# Mutating an antibody Fv against a coil-containing protein

The target was a coil-containing protein, or possibly one domain of it. Its modelled binding site comprised two helices, the loop between them, and residues near both ends of the chain.

Target sequence: MRFELSQRVFRGKRMNHHQLEKDIQHLEHVISHISAEDRIPLSYWRNRIDSVSDAVRMPTQVNRIKRLNAALAALEERQKD

Starting design: VH: QVQLVQSGAEVKKPGSSVKVSCKASGGSLSIAEVSWVRQAPGQGLEWMGWIYPLENIINYAQKFQGRVIITADESSNTAYMELNSLKSEDTAVYYCAKDDKKKSKKKGEIISIPGAIWGQGTMVTVSS VL: DIVLTQTPLSLPVSLGDQASISCRSSQSLVDSKGNNYLHWYLQKPGQSPKLLIYKASNRLSGVPDRFSGSGSGTDFTLKISRVEAEDLGVYFCSQATRDYPDTFGAGTKLELK

Co-folded model of the target and the binder:
């Protein structure tokens, strides 16, 4: 299955800190509710987080993205098992 | 426990449209994977499409592409299926179904059980 | 589309009999980790389908242990060790891989002789 992402929203080069904060908050909500067995593949979420990670951000956002990456990595590791 | 309650039966004329609602209680639809499945009288089950409301990701069976619109409204915790250009062969019971998510015995792990929770069904009769 | 072929289409039984229902898939339903995305439902007259077994062999909470699922890849079996009156109805297998659409077998009617 293929999920289409908005290229304009997730390209990285966005300098809008308000939109970036909303995207990070959204992903923090999502990551606590997903499973490696969901129909939406983990590669979708990997792409989503990578897109946000490429944007310019404040130091607290960097730490939150690190935590999102760790949570997703844990899910990805369970999928390999 | 999450329950899905669907809108009531409808009688429709050919060429019209129907919109069936599926309201969840006891849990949020926004984090759910919701499918729509129909069953013509005396027939088997036919998957129509699926929505993940939190990301607004939607997939339709090719047979229904262009005639079906699946949506969700987070504020009312309700999913909808609209079927357009109705024909007599669209006479069926229409079901919504969702996954059930449970915490495993391992801390922090989510187990997803697909198709665990079904609405009661909505009979749609298309006749002239 | 993935075709699921159930056999038999009708299964007459006496109460207390063992029952066995087969589901064969036109494509493999197992992933690289060994998960089989094949599920079993029971539908009683006038009711919604109810999930019994998910991912080939996992019994849903509250489903009696006389129900068991087995199989992998393309061939799957649902067994009922001692049929009770509440077990009568139509059994469907279904697949929910990430290759849409989801599909269902035609059903097996478990009925009294």
């Amino acid at each position: 299955m293929r999920f289409e992402l908005s290229q304009r929203v997730f390209r990285g080069k966005r300098m809008n800190h308000h939109q970036l904060e909303k995207d990070i908050q959204h992903l923090e909500h999502v990551i606590s509710h997903i499973s490696a067995e969901d129909r939406i593949p983990l590669s979708y979420w990997r792409n989503r987080i990578d897109s946000v990670s490429d944007a310019v951000r404040m130091p607290t956002q960097v730490n939150r993205i690190k935590r999102l990456n760790a949570a997703l990595a844990a899910l990805e590791e369970r999928q390999k098992d | 426990q999450v329950q899905l309650v669907q809108s009531g039966a409808e009688v429709k004329k050919p060429g019209s449209s129907v919109k069936v609602s599926c309201k969840a209680s006891g849990g949020s639809l926004s984090i759910a994977e919701v499918s729509w499945v129909r069953q013509a009288p005396g027939q088997g089950l036919e998957w129509m499409g699926w929505i993940y409301p939190l990301e607004n990701i939607i997939n339709y069976a090719q047979k229904f592409q262009g005639r079906v619109i699946i949506t969700a409204d987070e504020s009312s915790n309700t999913a909808y299926m609209e079927l357009n250009s109705l024909k007599s062969e669209d006479t069926a019971v229409y079901y919504c179904a969702k996954d059930d998510k449970k915490k495993s015995k391992k801390k922090g792990e989510i187990i997803s059980i697909p198709g665990a929770i079904w609405g009661q069904g909505t009979m749609v009769t298309v006749s002239s | 589309d993935i075709v699921l072929t159930q056999t038999p289409l009708s299964l007459p039984v006496s109460l207390g009999d063992q029952a066995s229902i087969s589901c064969r898939s036109s494509q493999s339903l197992v992933d690289s980790k060994g998960n089989n995305y094949l599920h079993w439902y029971l539908q009683k007259p006038g009711q919604s389908p109810k999930l019994l077994i998910y991912k080939a062999s996992n019994r849903l909470s509250g489903v009696p242990d006389r129900f068991s699922g087995s199989g992998s890849g393309t061939d799957f079996t649902l067994k009922i060790s001692r049929v009770e009156a509440e077990d009568l109805g139509v059994y469907f297998c279904s697949q929910a891989t990430r290759d849409y659409p989801d599909t269902f077998g035609a059903g097996t009617k478990l009925e009294l002789k």

Nothing was measured in the laboratory: the structures were predicted, and each effect was judged by computation. Binder residues are prefixed VH or VL, and all others belong to the target. Numbering runs sequentially along each chain.

## Round 1: VH K101G and VL Y100F

Checked in silico, VH K101G with VL Y100F looked like a wash, and neither was kept. Glycine removed the lysine's salt bridge to target D38, while phenylalanine preserved packing on R39 and added F3. Elsewhere, VL T97 gained a backbone hydrogen bond to R39, but the VH E33 salt bridge to R39 disappeared, as did packing on H29 and R78. Gains and losses may have cancelled.

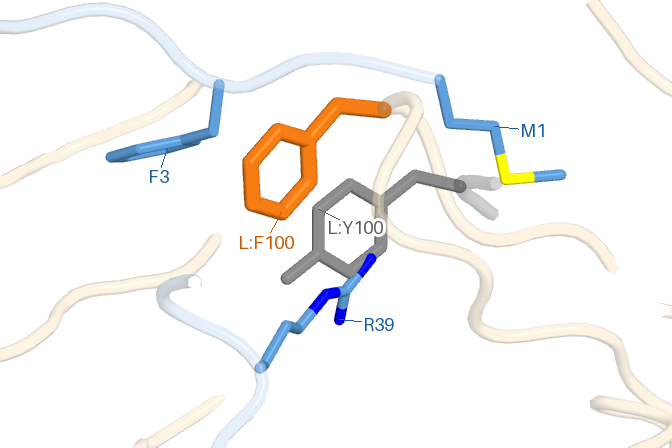
VL Y100F near target M1, F3 and R39, with the old side chain gray, the new one orange and target residues blue. Only one of the repeated predictions is pictured each time, with dashes for its possible hydrogen bonds; only those that persist from model to model count as bonds in the text.

## Round 2: VH D99Q

The VH D99Q variant was predicted to bind better and became the working design. The original CDR-H3 aspartate lay close to target D38, pairing two negative charges. Neutral glutamine hydrogen-bonded to D38 instead, probably turning a repulsion into a favorable contact.

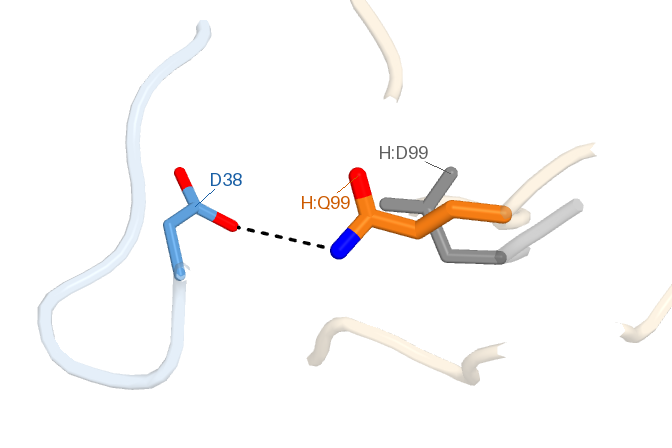
VH D99Q with target D38.

## Round 3: VH I110L

For VH I110L, the predicted outcome was essentially unchanged affinity, and isoleucine stayed. Both residues at this CDR-H3 position packed against target S35 and made a backbone hydrogen bond to it. Leucine also reached H33, and VH S112 settled against E37, without evident benefit.

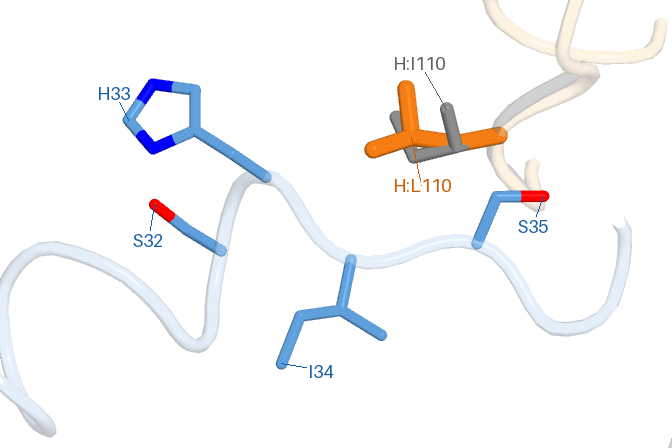
VH I110L with target S32 through S35.

## Round 4: VH K101A

After VH K101A, predicted affinity fell below that of the working design, so lysine was retained. Alanine lost both the salt bridge to target D38 and a hydrogen bond to the H33 backbone, which probably explained the decline. Glycine had been tolerated here in round 1, but alongside VL Y100F and before VH D99Q, so the lysine's value may depend on its surroundings.

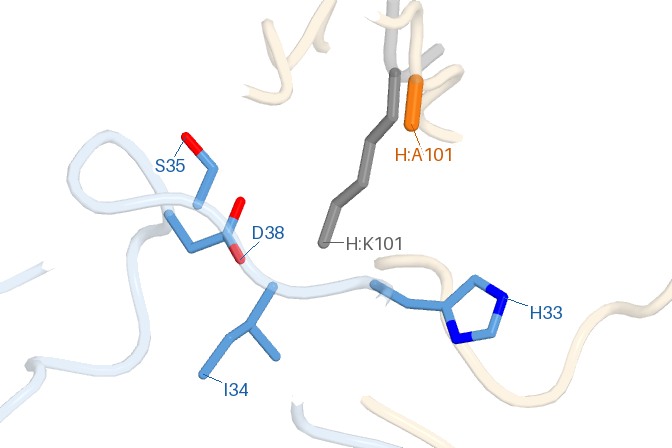
VH K101A with target H33, I34, S35 and D38.

## Round 5: VL A96T

In silico, VL A96T looked neutral and was set aside. Alanine and threonine at this CDR-L3 position both only grazed target R39. VH E33 lost its hydrogen bond to the R39 backbone at no apparent cost.

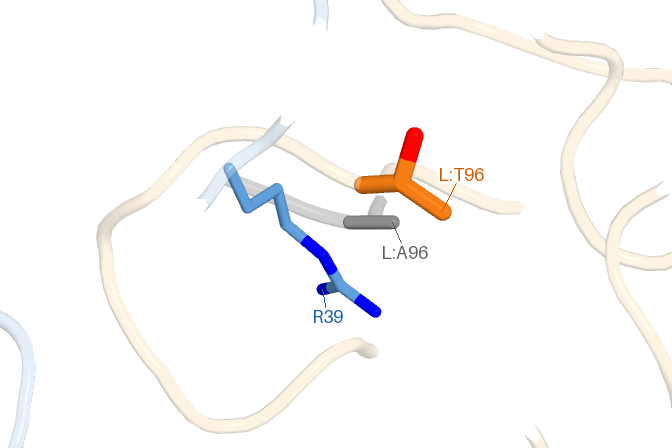
VL A96T with target R39.

## Round 6: VH N59T

The VH N59T variant was predicted to bind about as well and was not adopted. The CDR-H2 asparagine only brushed target F3, so little was presumably lost when threonine made no lasting contact.

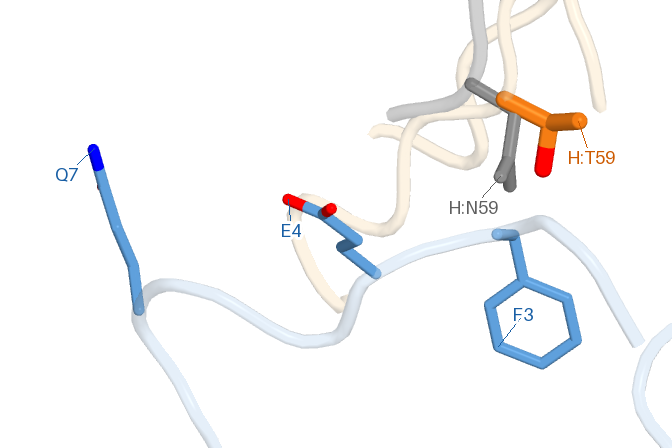
VH N59T with target F3, E4 and Q7.

## Round 7: VH S112V

For VH S112V, the predicted outcome was a gain of affinity, and the mutation was carried forward. The CDR-H3 serine had hydrogen-bonded to target D38, whereas valine packed against E37 and formed a backbone hydrogen bond to it. VH I110 also gained packing on H33. This closer fit apparently outweighed the loss of the serine's bond, the VH E33 bond to the R39 backbone, and VH L54 packing on H29.

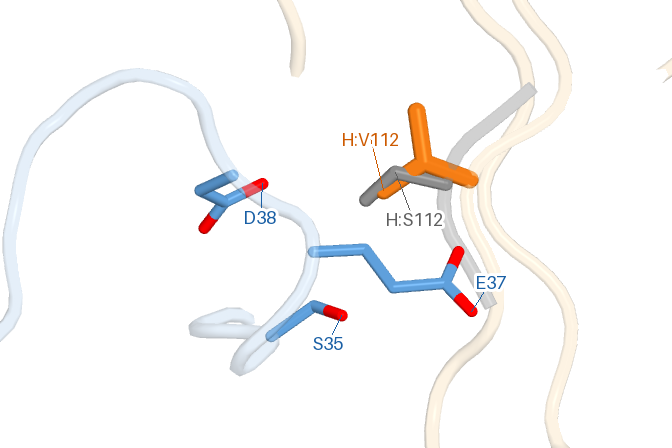
VH S112V with target S35, E37 and D38.

## Round 8: VH I110Q and VL K55H

After VH I110Q and VL K55H, the binder lost predicted affinity, and both were discarded. Glutamine kept the backbone hydrogen bond to target S35 and bonded to the S32 backbone, but gave up packing on H33 and S35. In CDR-L2, the shorter, mostly neutral histidine lost the salt bridge to E37. Either loss, or both, could have been responsible.

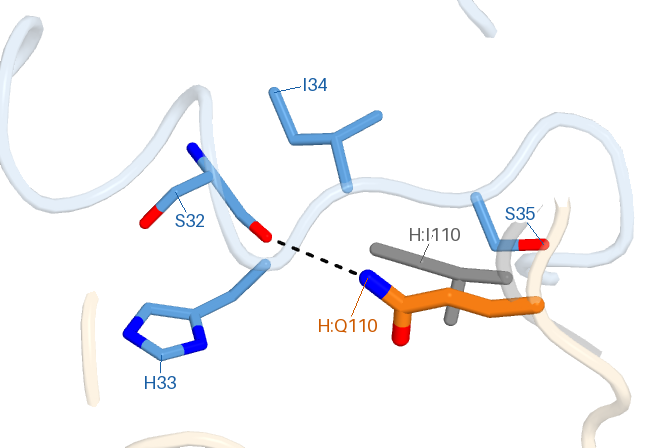
VH I110Q with target S32 through S35.

## Round 9: VH I110L and VL K33R

Modelled together, VH I110L and VL K33R made little difference, and the working design stood. Leucine reproduced isoleucine's contacts with target H33 and S35. The CDR-L1 lysine had bonded to the R78 and D81 backbones and rested against Q79 and D81. Arginine only skimmed A36, R78 and D81, suggesting that the lysine's contacts contributed little.

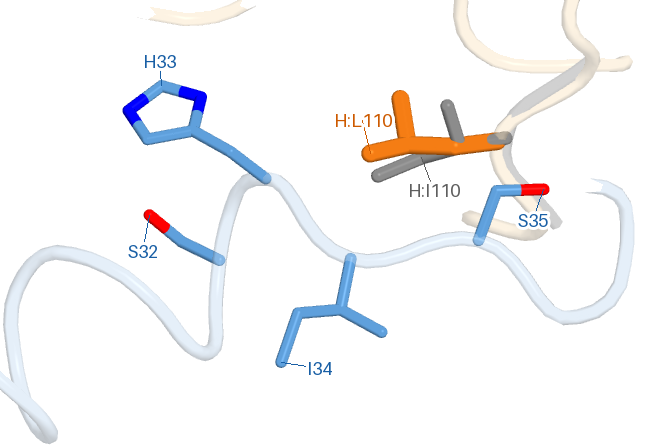
VH I110L beside target S32, H33, I34 and S35.

## Round 10: VH L54A and VL A96Q

The variant with VH L54A and VL A96Q was predicted to bind better and became the working design. In CDR-H2, alanine kept the backbone hydrogen bond to target H26 but lost leucine's packing on V30, while VH I31 gained packing on H29. VL Q96, like the alanine before it, scarcely reached R39. The smaller VH side chain may have let the target helix settle differently, but the contacts gave no clear explanation, and neither mutation was tested alone.

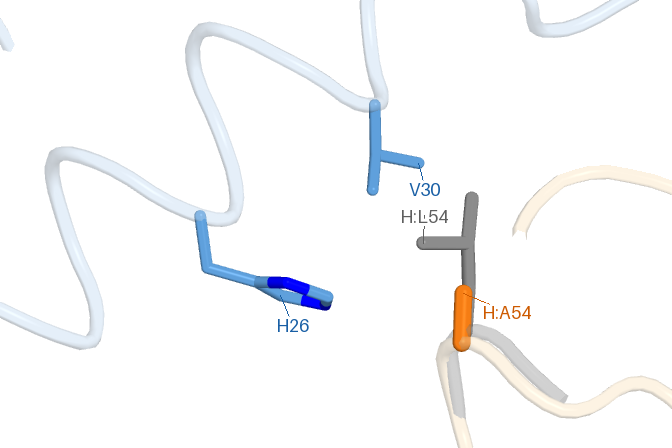
VH L54A with target H26 and V30, the old binder superimposed on the new pose.

## Round 11: VH S30D and VH I110L

For VH S30D with VH I110L, the prediction was no appreciable change in affinity, and neither was kept. In CDR-H1, aspartate hydrogen-bonded to target H29, where serine had made no stable contact. Leucine again matched isoleucine at H33 and S35. The new bond may only have repaid the cost of displacing water.

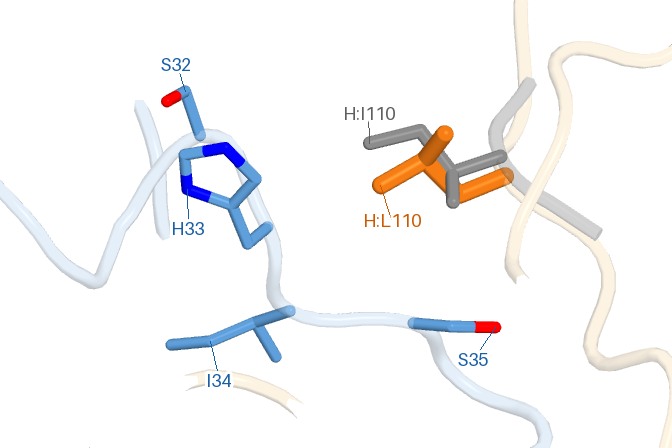
VH I110L near target S32 through S35.

## Round 12: VH S30D and VL K33R

After VH S30D and VL K33R, predicted affinity was level with the working design, which was retained. Aspartate again bonded to target H29, and VL T97 gained a backbone hydrogen bond to R39. Arginine exchanged lysine's R78 backbone bond and Q79 packing for glancing contacts. These changes were presumably small or offsetting.

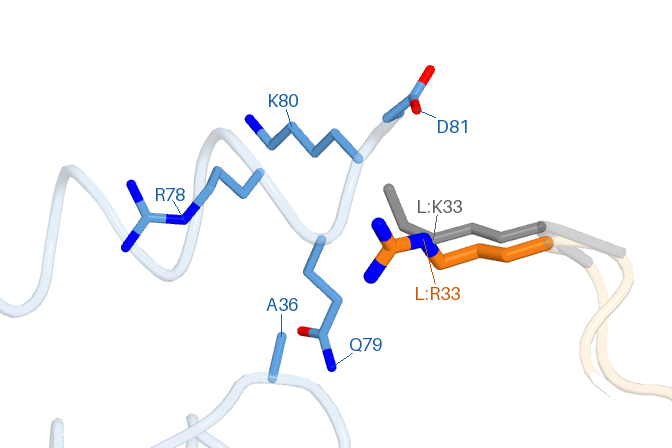
VL K33R with target A36 and R78 through D81.

## Round 13: VH V112P and VL K33R

Checked in silico, VH V112P with VL K33R looked like an even trade and was not adopted. Proline, which has no backbone NH, lost valine's hydrogen bond to target E37 but packed against both S35 and E37. Arginine again made only marginal contacts. Nonpolar packing at VH 112 may therefore have mattered more than the hydrogen bond.

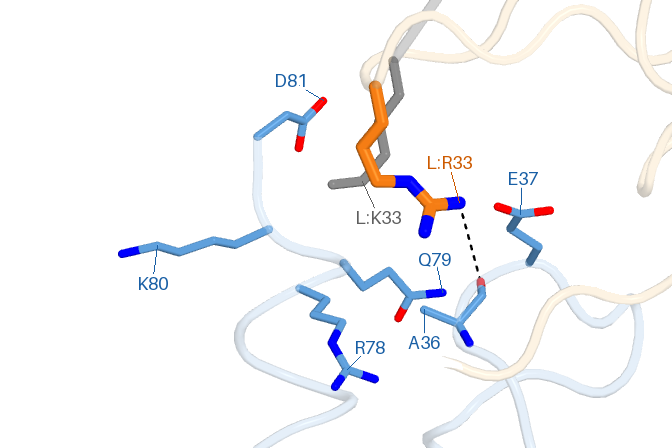
VL K33R with target A36, E37 and R78 through D81.

## Round 14: VH I111R and VL D99E

The variant with VH I111R and VL D99E was predicted to bind about as well and was set aside. In CDR-H3, arginine replaced packing on target E37 with a salt bridge, perhaps of similar worth. In CDR-L3, glutamate lost aspartate's faint contact with M1. VL K33 also gained a hydrogen bond to the Q79 backbone.

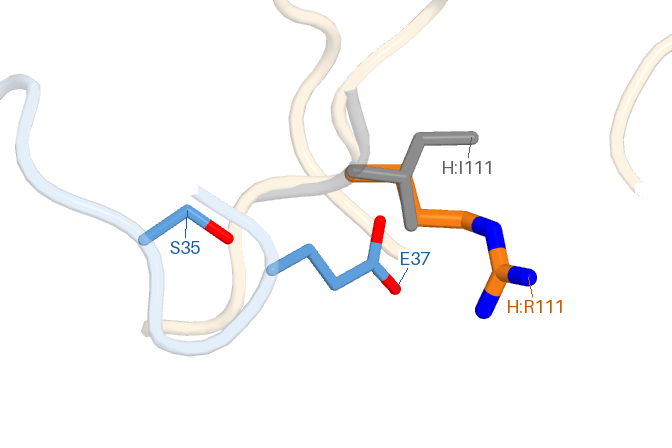
VH I111R with target S35 and E37.

## Round 15: VH I110L

For VH I110L alone, predicted affinity was again about the same, and isoleucine remained. Contacts with target H33 and S35 were preserved, as might be expected of two similar hydrophobic residues. Elsewhere, VL K33 bonded to the Q79 backbone and VH I31 lost its packing on H29.

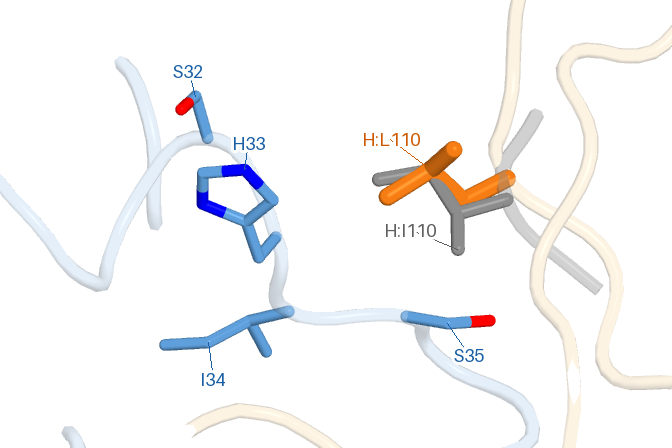
VH I110L alongside target S32 through S35.

## Round 16: VL T97V

After VL T97V, predicted affinity matched the working design, and threonine was kept. Valine lost a slight CDR-L3 contact with target R39, and neighboring VL R98 stopped packing against that residue. Neither contact appeared essential.

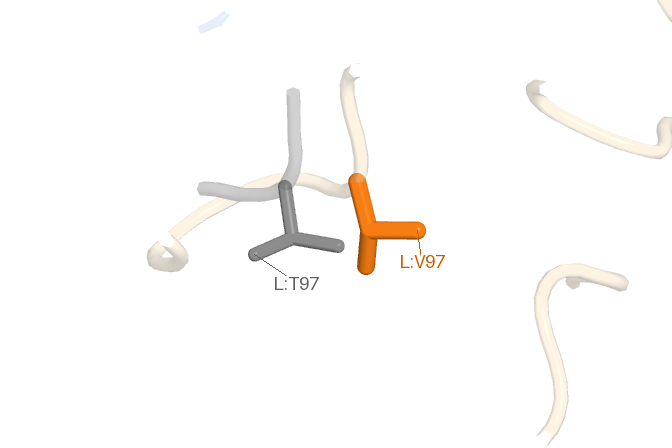
VL T97V, with no target residue close enough to be drawn.

## Round 17: VL Y37F

In silico, VL Y37F looked like a wash and was not carried forward. The CDR-L1 tyrosine only grazed target E37 and phenylalanine made no persistent contact, suggesting that the hydroxyl added little.

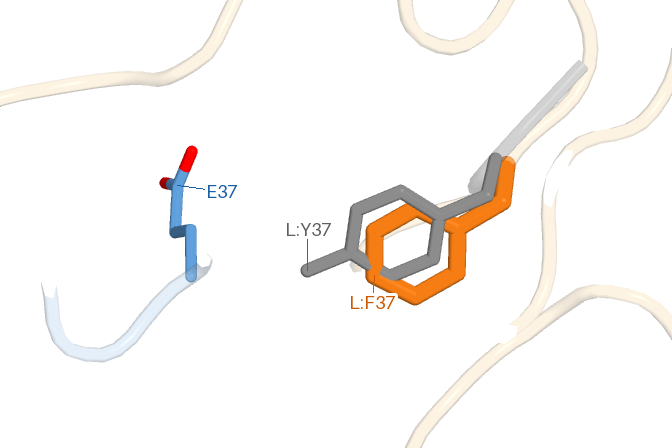
VL Y37F with target E37.

## Final design: VH L54A, VH D99Q, VH S112V and VL A96Q

The best design was the one from round 10. It was predicted to bind far better than the starting design, although confidence in its modelled interface was moderate.

Final sequence: VH: QVQLVQSGAEVKKPGSSVKVSCKASGGSLSIAEVSWVRQAPGQGLEWMGWIYPAENIINYAQKFQGRVIITADESSNTAYMELNSLKSEDTAVYYCAKQDKKKSKKKGEIIVIPGAIWGQGTMVTVSS VL: DIVLTQTPLSLPVSLGDQASISCRSSQSLVDSKGNNYLHWYLQKPGQSPKLLIYKASNRLSGVPDRFSGSGSGTDFTLKISRVEAEDLGVYFCSQQTRDYPDTFGAGTKLELK

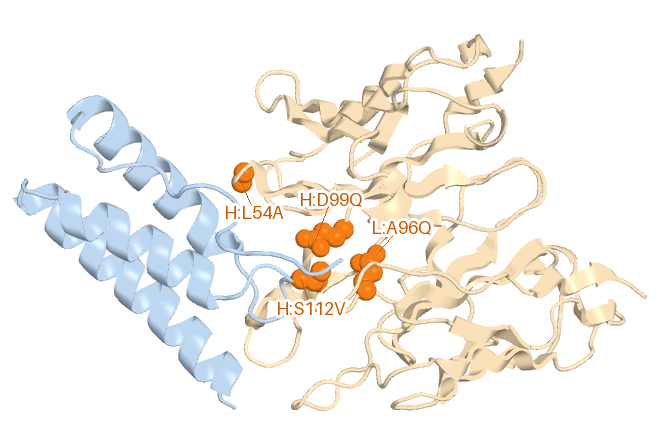
The final complex, with the target pale blue, the binder pale orange and side chains that differ from the start as orange spheres.

## What the predictions favored

The predictions favored a binder that complemented the target's acidic loop residues, E37 and D38. Near D38, this meant neutral, polar glutamine at VH 99 and lysine at VH 101. Along H33, S35 and E37, it meant nonpolar packing from isoleucine or leucine at VH 110 and valine, or possibly proline, at VH 112, with VL K55 forming a salt bridge to E37. Small VH A54 and polar VL Q96 were favored as a pair.

Untested positions carried much of the remaining modelled interface. Acidic VH E33 and VL D102 paired with R39, VH E55 with R48, and VH E109 with R78. VH W50, VH Y52 and VH I57 covered the hydrophobic patch of F3, I40, Y44 and W45, while VH I31 lay against H29, V30 and H33.

The predictions argued against an acid beside D38, alanine at VH 101, and the combined loss of hydrophobic VH 110 and positive VL 55. Extra polar contacts at the margin, such as the bond from VH D30 to H29, brought no predicted gain in the combinations tried.